A lone aspartate is the only charged residue at this site on the target, a DUF732 domain-containing protein from Mycobacteriaceae. Near it lie a glycine-rich loop, a short loop of alanine and leucine, and parts of the flanking helices. The binder is a nanobody, numbered sequentially along its chain.

Target sequence: MCLALGMVCLGGAATAAADDADYLYDLSNAGIGGPPDQLLQVGRGTCGRPRDASIAEISQSTALAEGDAAFLYDSAARFLCQ

Starting nanobody: QVKLEESGGGLVQAGGSLRLSCAASERTSSIYVMAWFRQAPGAEREFVAVISLREDYTYYADSVKGRFTISRDNAKVTVYLQMNNLKREDTAVYFCAVAVRSPFYSPNQNYDYWGQGTQVTVSS

The predicted pose of the binder on its target:
Amino acid sequence: MCLALGMVCLGGAATAAADDADYLYDLSNAGIGGPPDQLLQVGRGTCGRPRDASIAEISQSTALAEGDAAFLYDSAARFLCQ
Amino acid sequence: QVKLEESGGGLVQAGGSLRLSCAASERTSSIYVMAWFRQAPGAEREFVAVISLREDYTYYADSVKGRFTISRDNAKVTVYLQMNNLKREDTAVYFCAVAVRSPFYSPNQNYDYWGQGTQVTVSS
Repeated sequence: MCLALGMVCLGGAATAAADDADYLYDLSNAGIGGPPDQLLQVGRGTCGRPRDASIAEISQSTALAEGDAAFLYDSAARFLCQ
Repeated sequence: QVKLEESGGGLVQAGGSLRLSCAASERTSSIYVMAWFRQAPGAEREFVAVISLREDYTYYADSVKGRFTISRDNAKVTVYLQMNNLKREDTAVYFCAVAVRSPFYSPNQNYDYWGQGTQVTVSS
């Protein structure tokens, strides 16, 4: 919490939107695309779950190759699952 | 089944330009993305560019960024590849491909339908 010096810290939605944008940008740079809300749903669904099993599930549900599913998992872990 | 027809290939001098077209047949409402790949003799097929037909998204291989532009005709299921500043290493058969099963896409995914290809030859 930012409580000093007249600063007002607005958490939640603004921080989540920046993390969402960073995740989507990371995927776009790797050539991975799709509807943004569906990409975010897939990414958030992986949080705290085992990597190898999640990669297989992502690949099956999205039809992405396993290498791209792995990239998605790792990007979600970095930006969405904090 | 979607049938794809590529056109616009040919012989061009290095530094020159060509524009490829890919037209899809009757199943326009089921196509999410269209892509270009190329294959030189003795090489594996290589991703070139992809465009979404549903969203405002394109992606290019590093080897063609700044030189090639993928675009689409909003009224038709047709995509174009404008190839500028062509180099001898761009010589290949260029293939159009489409994905119809999923709204997600990447250079590495298995595309559902492929064209027969059009030859591009860049001379010195």

All structures and effects of swaps described here are inferred from computer predictions, not measured.

At the start, the nanobody's CDR2 loop rests on the target's glycine-rich stretch, Gly31 to Pro35. Its CDR3 loop covers that stretch too and reaches across to target Thr62, Leu64 and Asp68. Each step makes one swap in the current lead, initially the starting nanobody, and is compared with it.

## Step 1: binder Tyr105

What does Tyr105Asn do in CDR3?

Prediction: Computed binding goes down sharply. Tyr105 packs against target Gly33 and Gly34 and forms a backbone-to-backbone hydrogen bond with Gly33. With asparagine, no reliable complex emerges. Glycines leave the backbone exposed, and a small amide probably covers it less well than a flat ring.

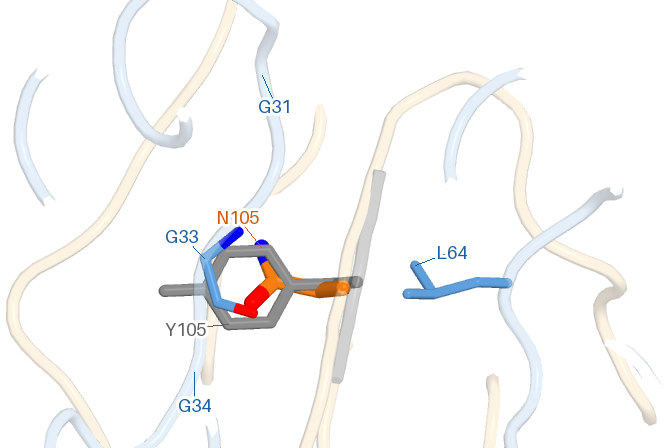
Tyr105Asn beside target Gly31, Gly33, Gly34 and Leu64, with the old side chain gray, the new one orange and target residues blue. These views use one predicted model apiece and draw its polar contacts as dashes; some don't hold up in repeat predictions, and the text doesn't count them.

## Step 2: binder Asn108

How does Asn108His fare, further along CDR3?

Prediction: The swap is predicted to be tolerated, with no clear gain, so Asn108 stays. Both residues hydrogen-bond to target Asp68, and histidine also packs against it. Either side chain can donate a hydrogen bond to a carboxylate, which may explain the tie.

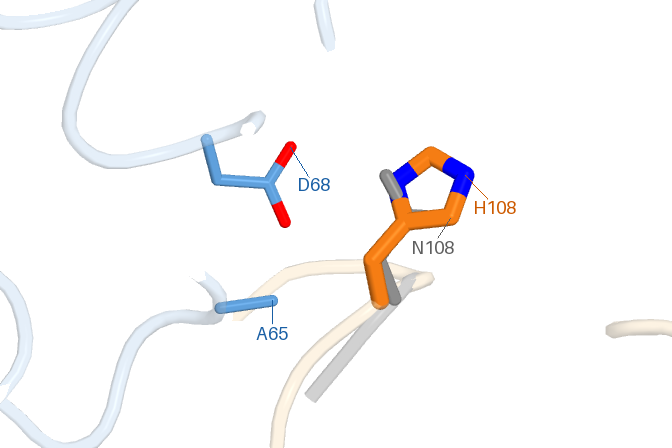
Asn108His with target Ala65 and Asp68.

## Step 3: binder Tyr59

What happens when Tyr59Phe removes a hydroxyl from CDR2?

Prediction: Computed binding is about the same, and the current lead keeps tyrosine. Either ring lies against target Gly31, suggesting that the hydroxyl adds little here.

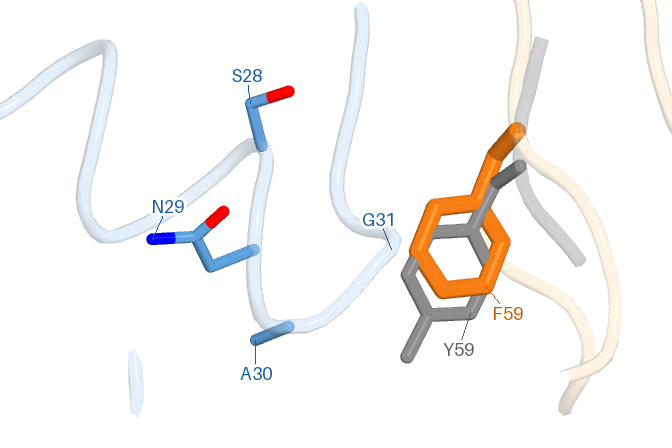
Tyr59Phe near target Ser28, Asn29, Ala30 and Gly31.

## Step 4: binder Tyr57

How does Tyr57Trp, a larger ring in CDR2, compare?

Prediction: It underperforms in silico. Tyr57 packs on target Gly33, whereas tryptophan sits over Gly34 and Pro35. Binder Tyr105 also loses its contact with target Gly34, so the bulkier ring may be intruding on its neighbour.

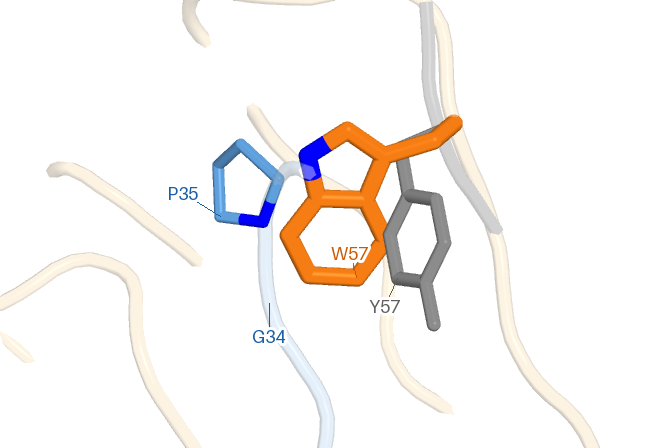
Tyr57Trp near target Gly34 and Pro35, with the old binder laid onto the new pose.

## Step 5: binder Pro103

What follows from Pro103Met in CDR3?

Prediction: The predicted effect is negative. Methionine keeps proline's contact with target Pro35, and binder Phe104 even gains contacts with target Pro35 and Val42. The contacts do not explain the decline, but proline restricts the backbone and may help hold CDR3 in shape.

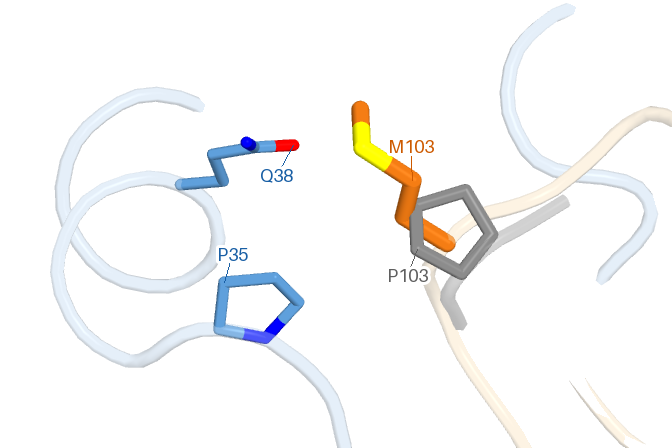
Pro103Met with target Pro35 and Gln38.

## Step 6: binder Ser102

What does the long, charged side chain of Ser102Arg bring to CDR3?

Prediction: Computed binding goes down. Serine hydrogen-bonds to the backbone of target Thr62, while arginine reaches the backbone of Gln60 instead. Binder Tyr105 gains a hydrogen bond to the backbone of target Gly34, but this apparently does not make up for losing serine's short link.

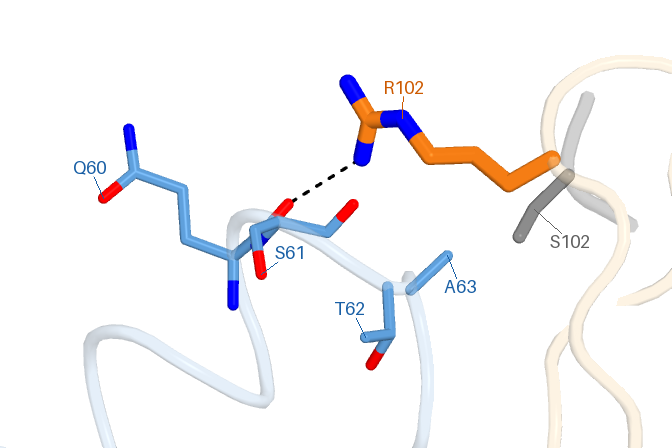
Ser102Arg alongside target Gln60, Ser61, Thr62 and Ala63.

## Step 7: binder Ser106

How does Ser106Ile play out in the middle of CDR3?

Prediction: It is predicted to be severely damaging, and the nanobody has no dependable placement on the target. Ser106 nestles against target Ile32 and Asp68 and hydrogen-bonds to the aspartate. Isoleucine's side chain cannot make that bond, and its branched bulk probably does not fit.

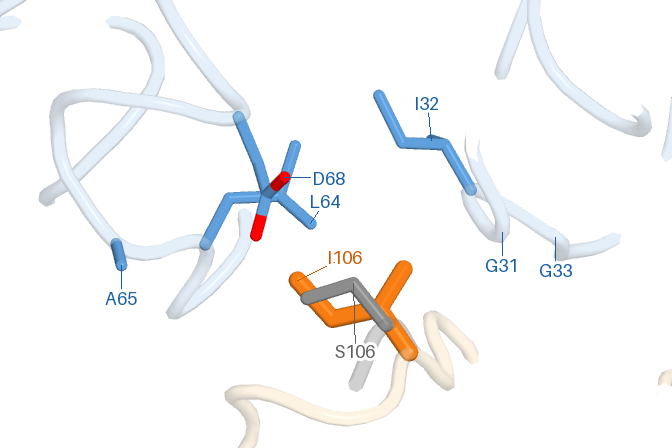
Ser106Ile among target Gly31, Ile32, Gly33, Leu64, Ala65 and Asp68.

## Step 8: binder Pro103

What does an aromatic ring do in CDR3, through Pro103Phe?

Prediction: The variant underperforms in silico. Phenylalanine retains the contact with target Pro35 and adds Gln38, while binder Phe104 again picks up target Pro35 and Val42. As with methionine, extra packing accompanies a poorer result, consistent with proline's value lying in loop shape.

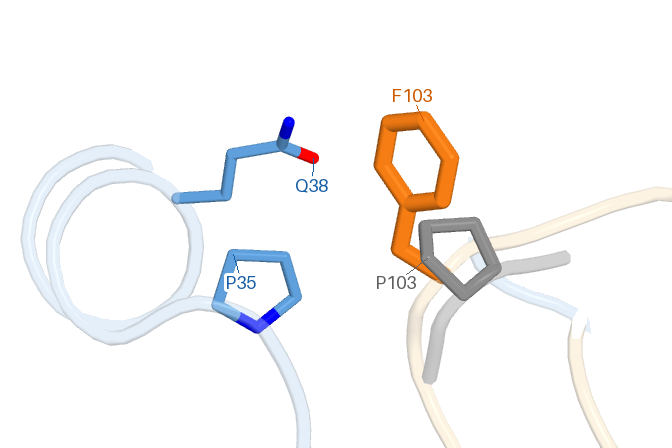
Pro103Phe with target Pro35 and Gln38.

## Step 9: binder Asn108

What comes of Asn108Asp, which changes charge but hardly changes size?

Prediction: Computed binding goes down steeply, and the complex is no longer modelled with confidence. Asparagine and histidine can both donate a hydrogen bond to target Asp68. Aspartate's side chain normally cannot, and the two negative charges probably repel.

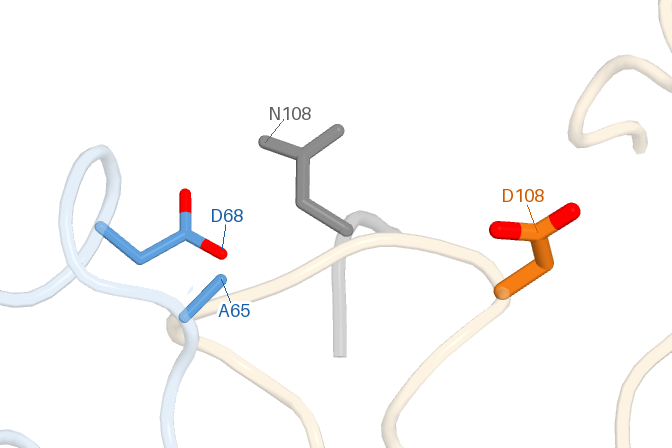
Asn108Asp near target Ala65 and Asp68, with the variant laid onto the earlier design's pose.

## Step 10: binder Ser106

How does Ser106Tyr, with its hydroxyl on a ring, compare?

Prediction: The predicted effect is strongly negative, leaving the binding geometry uncertain. Serine's hydroxyl reaches target Asp68 from close to the backbone. Tyrosine carries its hydroxyl much further out, on a ring that likely finds no room beside target Ile32.

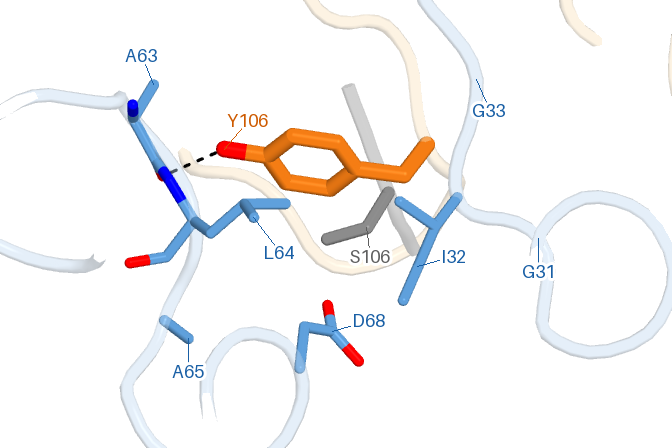
Ser106Tyr with target Ile32, Leu64, Asp68 and their neighbours.

## Step 11: binder Tyr57

What about a smaller ring in CDR2, through Tyr57His?

Prediction: It outperforms in silico and becomes the current lead. The contacts do not explain why: histidine gives up tyrosine's packing on target Gly33 without finding a steady partner, and binder Asn108 loses its hydrogen bond to target Asp68. Given the tryptophan result, a compact ring may simply fit more easily.

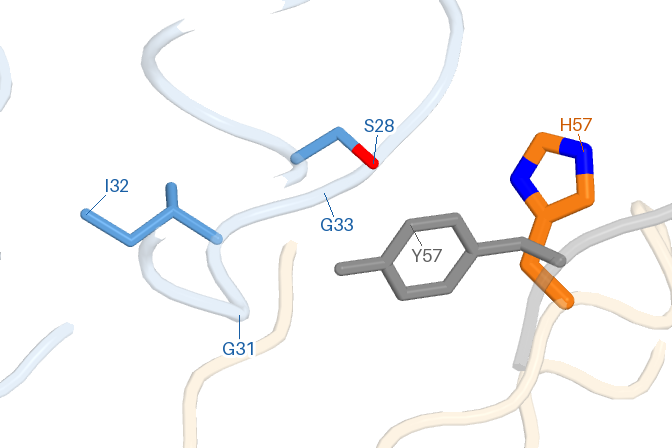
Tyr57His near target Ser28, Gly31, Ile32 and Gly33.

## Step 12: binder Val33

What does Val33Ala, in CDR1, do to the current lead?

Prediction: Computed binding goes up, and the swap is carried forward with His57. Neither valine nor alanine makes steady contact with the target, so the effect is probably indirect, perhaps by giving neighbouring loops room to settle. Binder His57 now hydrogen-bonds to target Ser28, binder Tyr59 packs on target Asn29, and binder Asn108 regains its bond to target Asp68. Binder Ser102 loses some packing on target Thr62.

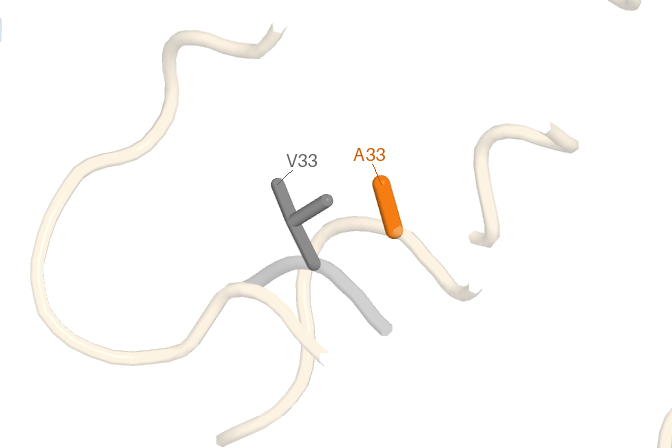
Val33Ala, with no target residue close enough to be drawn.

## Step 13: binder Ser102

How does Ser102Tyr fare in CDR3?

Prediction: The swap is predicted to be damaging. Tyrosine spreads across target Ser61, Thr62 and Ala63 but gives up serine's hydrogen bond to the Thr62 backbone, and binder Tyr59 leaves target Asn29. Arginine loses the same bond, suggesting that a short, well-placed donor is worth more here than reach.

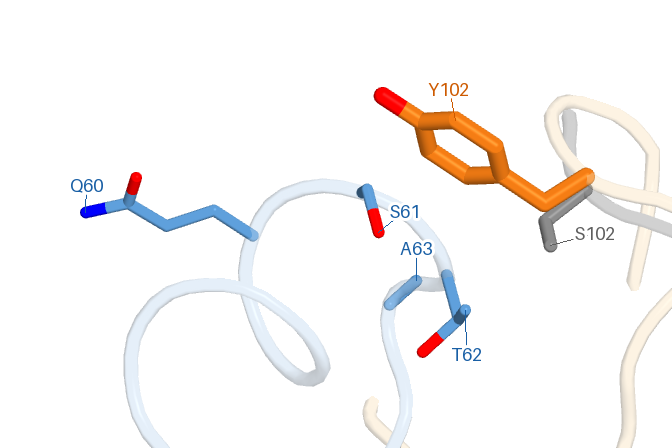
Ser102Tyr alongside target Gln60, Ser61, Thr62 and Ala63.

## Step 14: binder Tyr105

What happens when Tyr105Thr replaces a CDR3 ring with a small polar group?

Prediction: Computed binding goes down. Threonine keeps the backbone pairing with target Gly33 and adds a side-chain hydrogen bond to that glycine, but the ring's packing is gone. Binder Glu55 gains contact with target Gly34, while binder Tyr59 and Ser106 part from target Asn29 and Ile32, respectively. The new bond seems a poor substitute for a flat surface.

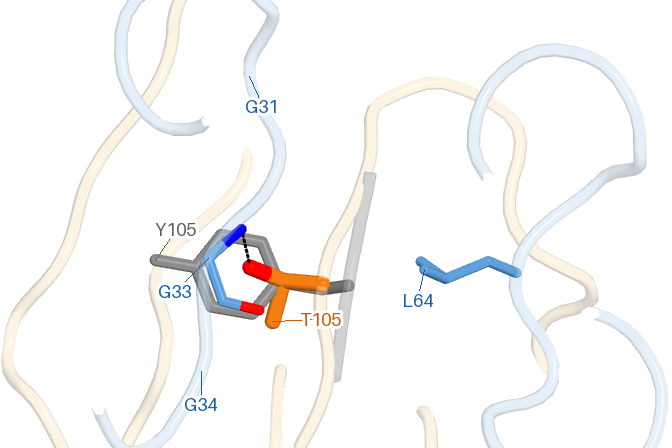
Tyr105Thr beside target Gly31, Gly33, Gly34 and Leu64.

## Step 15: binder Tyr105

And what if Tyr105Trp enlarges that ring?

Prediction: It underperforms the current lead in silico. Tryptophan preserves the backbone pairing and the packing at target Gly33, and binder Glu55 gains contact with target Gly34. However, binder His57 loses its bond to target Ser28, and binder Tyr59 loses target Asn29. The larger ring may nudge CDR2 out of place.

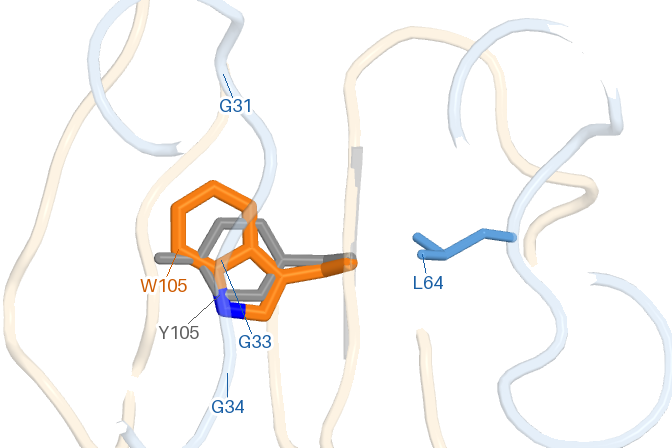
Tyr105Trp beside target Gly31, Gly33, Gly34 and Leu64.

## Step 16: binder Phe104

What is the effect of Phe104Glu in CDR3?

Prediction: The predicted effect is heavily negative, and no trustworthy docked arrangement remains. Phe104 sits among target Gln38, Leu39, Thr62 and Leu64, a largely nonpolar patch. Glutamate removes the ring and would bring a charge that is costly to bury there.

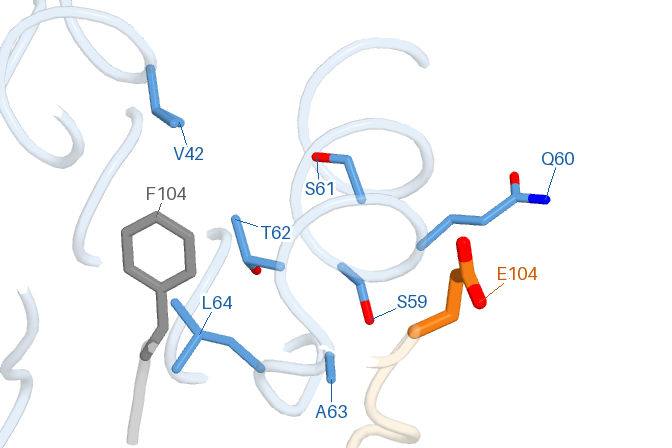
Phe104Glu near target Val42, Thr62 and Leu64, with the variant laid onto the earlier design's pose.

## Step 17: binder Gln109

How does Gln109Arg, later in CDR3, compare?

Prediction: It is predicted to be advantageous and joins the current lead. Glutamine only grazes target Ala63, Leu64, Ala65 and Asp68. Arginine hydrogen-bonds to the backbone of target Thr62 and packs on Ala63, and the backbone of binder Asn108 now bonds to target Asp68. Arginine's length probably lets it reach an exposed carbonyl; it makes no salt bridge with the aspartate.

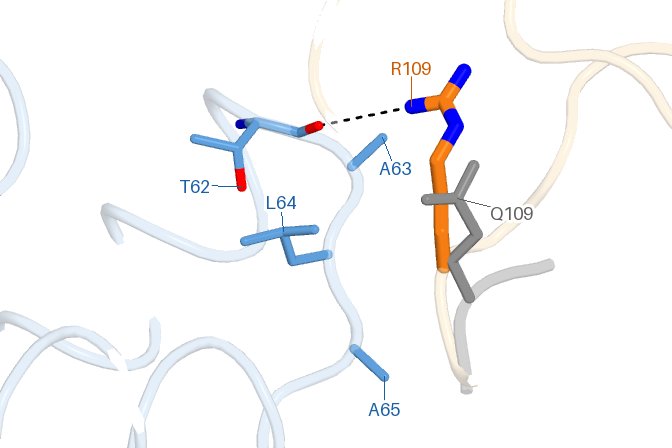
Gln109Arg with target Thr62, Ala63, Leu64 and Ala65.

## Step 18: binder Ser106

What does Ser106Asn, a modestly larger polar residue, do in CDR3?

Prediction: Computed binding goes down drastically, with no convincing model of the complex. Asparagine could in principle replace serine's hydrogen bond to target Asp68, yet it fares as badly as isoleucine and tyrosine. All three are larger than serine, which points to tight space between target Ile32 and Asp68.

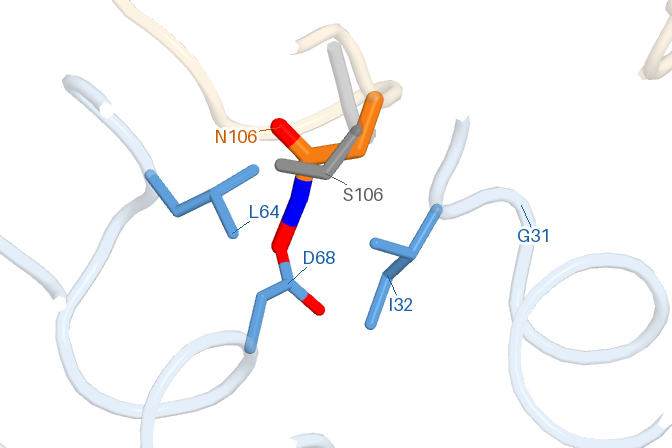
Ser106Asn among target Gly31, Ile32, Leu64 and Asp68.

## What this target wants

The best design carries Val33Ala + Tyr57His + Gln109Arg. It far outperforms the starting nanobody in silico, with a confidently modelled interface.

Final nanobody: QVKLEESGGGLVQAGGSLRLSCAASERTSSIYAMAWFRQAPGAEREFVAVISLREDHTYYADSVKGRFTISRDNAKVTVYLQMNNLKREDTAVYFCAVAVRSPFYSPNRNYDYWGQGTQVTVSS

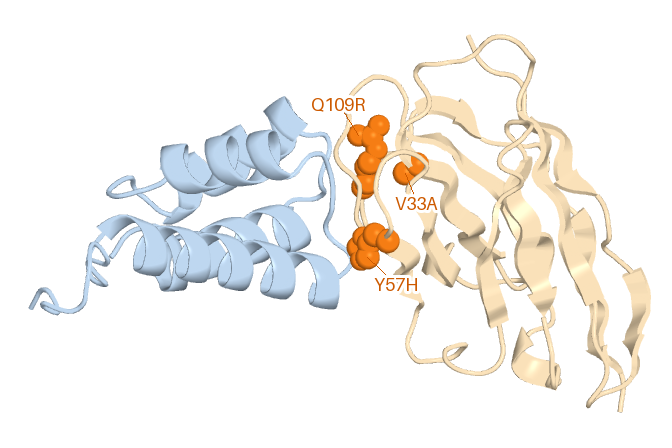
The whole final complex, with the target pale blue, the binder pale orange and the side chains that differ from the start as orange spheres.

The predictions favor a closely fitted CDR3. Binder Phe104 supplies a hydrophobic ring to the patch around target Leu39, Val42 and Leu64, while binder Tyr105 lies on target Gly33 and pairs with its backbone. Binder Ser106 offers a very small hydrogen-bond donor to target Asp68, and position 108 beside it accepts asparagine or histidine. Binder Ser102 and Arg109 both bond to the backbone of target Thr62, and binder Pro103 rests on target Pro35.

Outside CDR3, the predictions favor compact histidine at binder position 57, next to target Ser28, and either tyrosine or phenylalanine at 59, over target Gly31. Alanine is preferred to valine at binder position 33, away from the interface.

They argue against acidic residues at binder positions 104 and 108, larger side chains at 102 and 106, tryptophan at 57 or 105, small polar residues at 105, and trading Pro103 for a bulkier hydrophobic residue. In these models, added contacts alone are a poor guide, and side chains that fit the space and preserve their neighbours' interactions generally do better.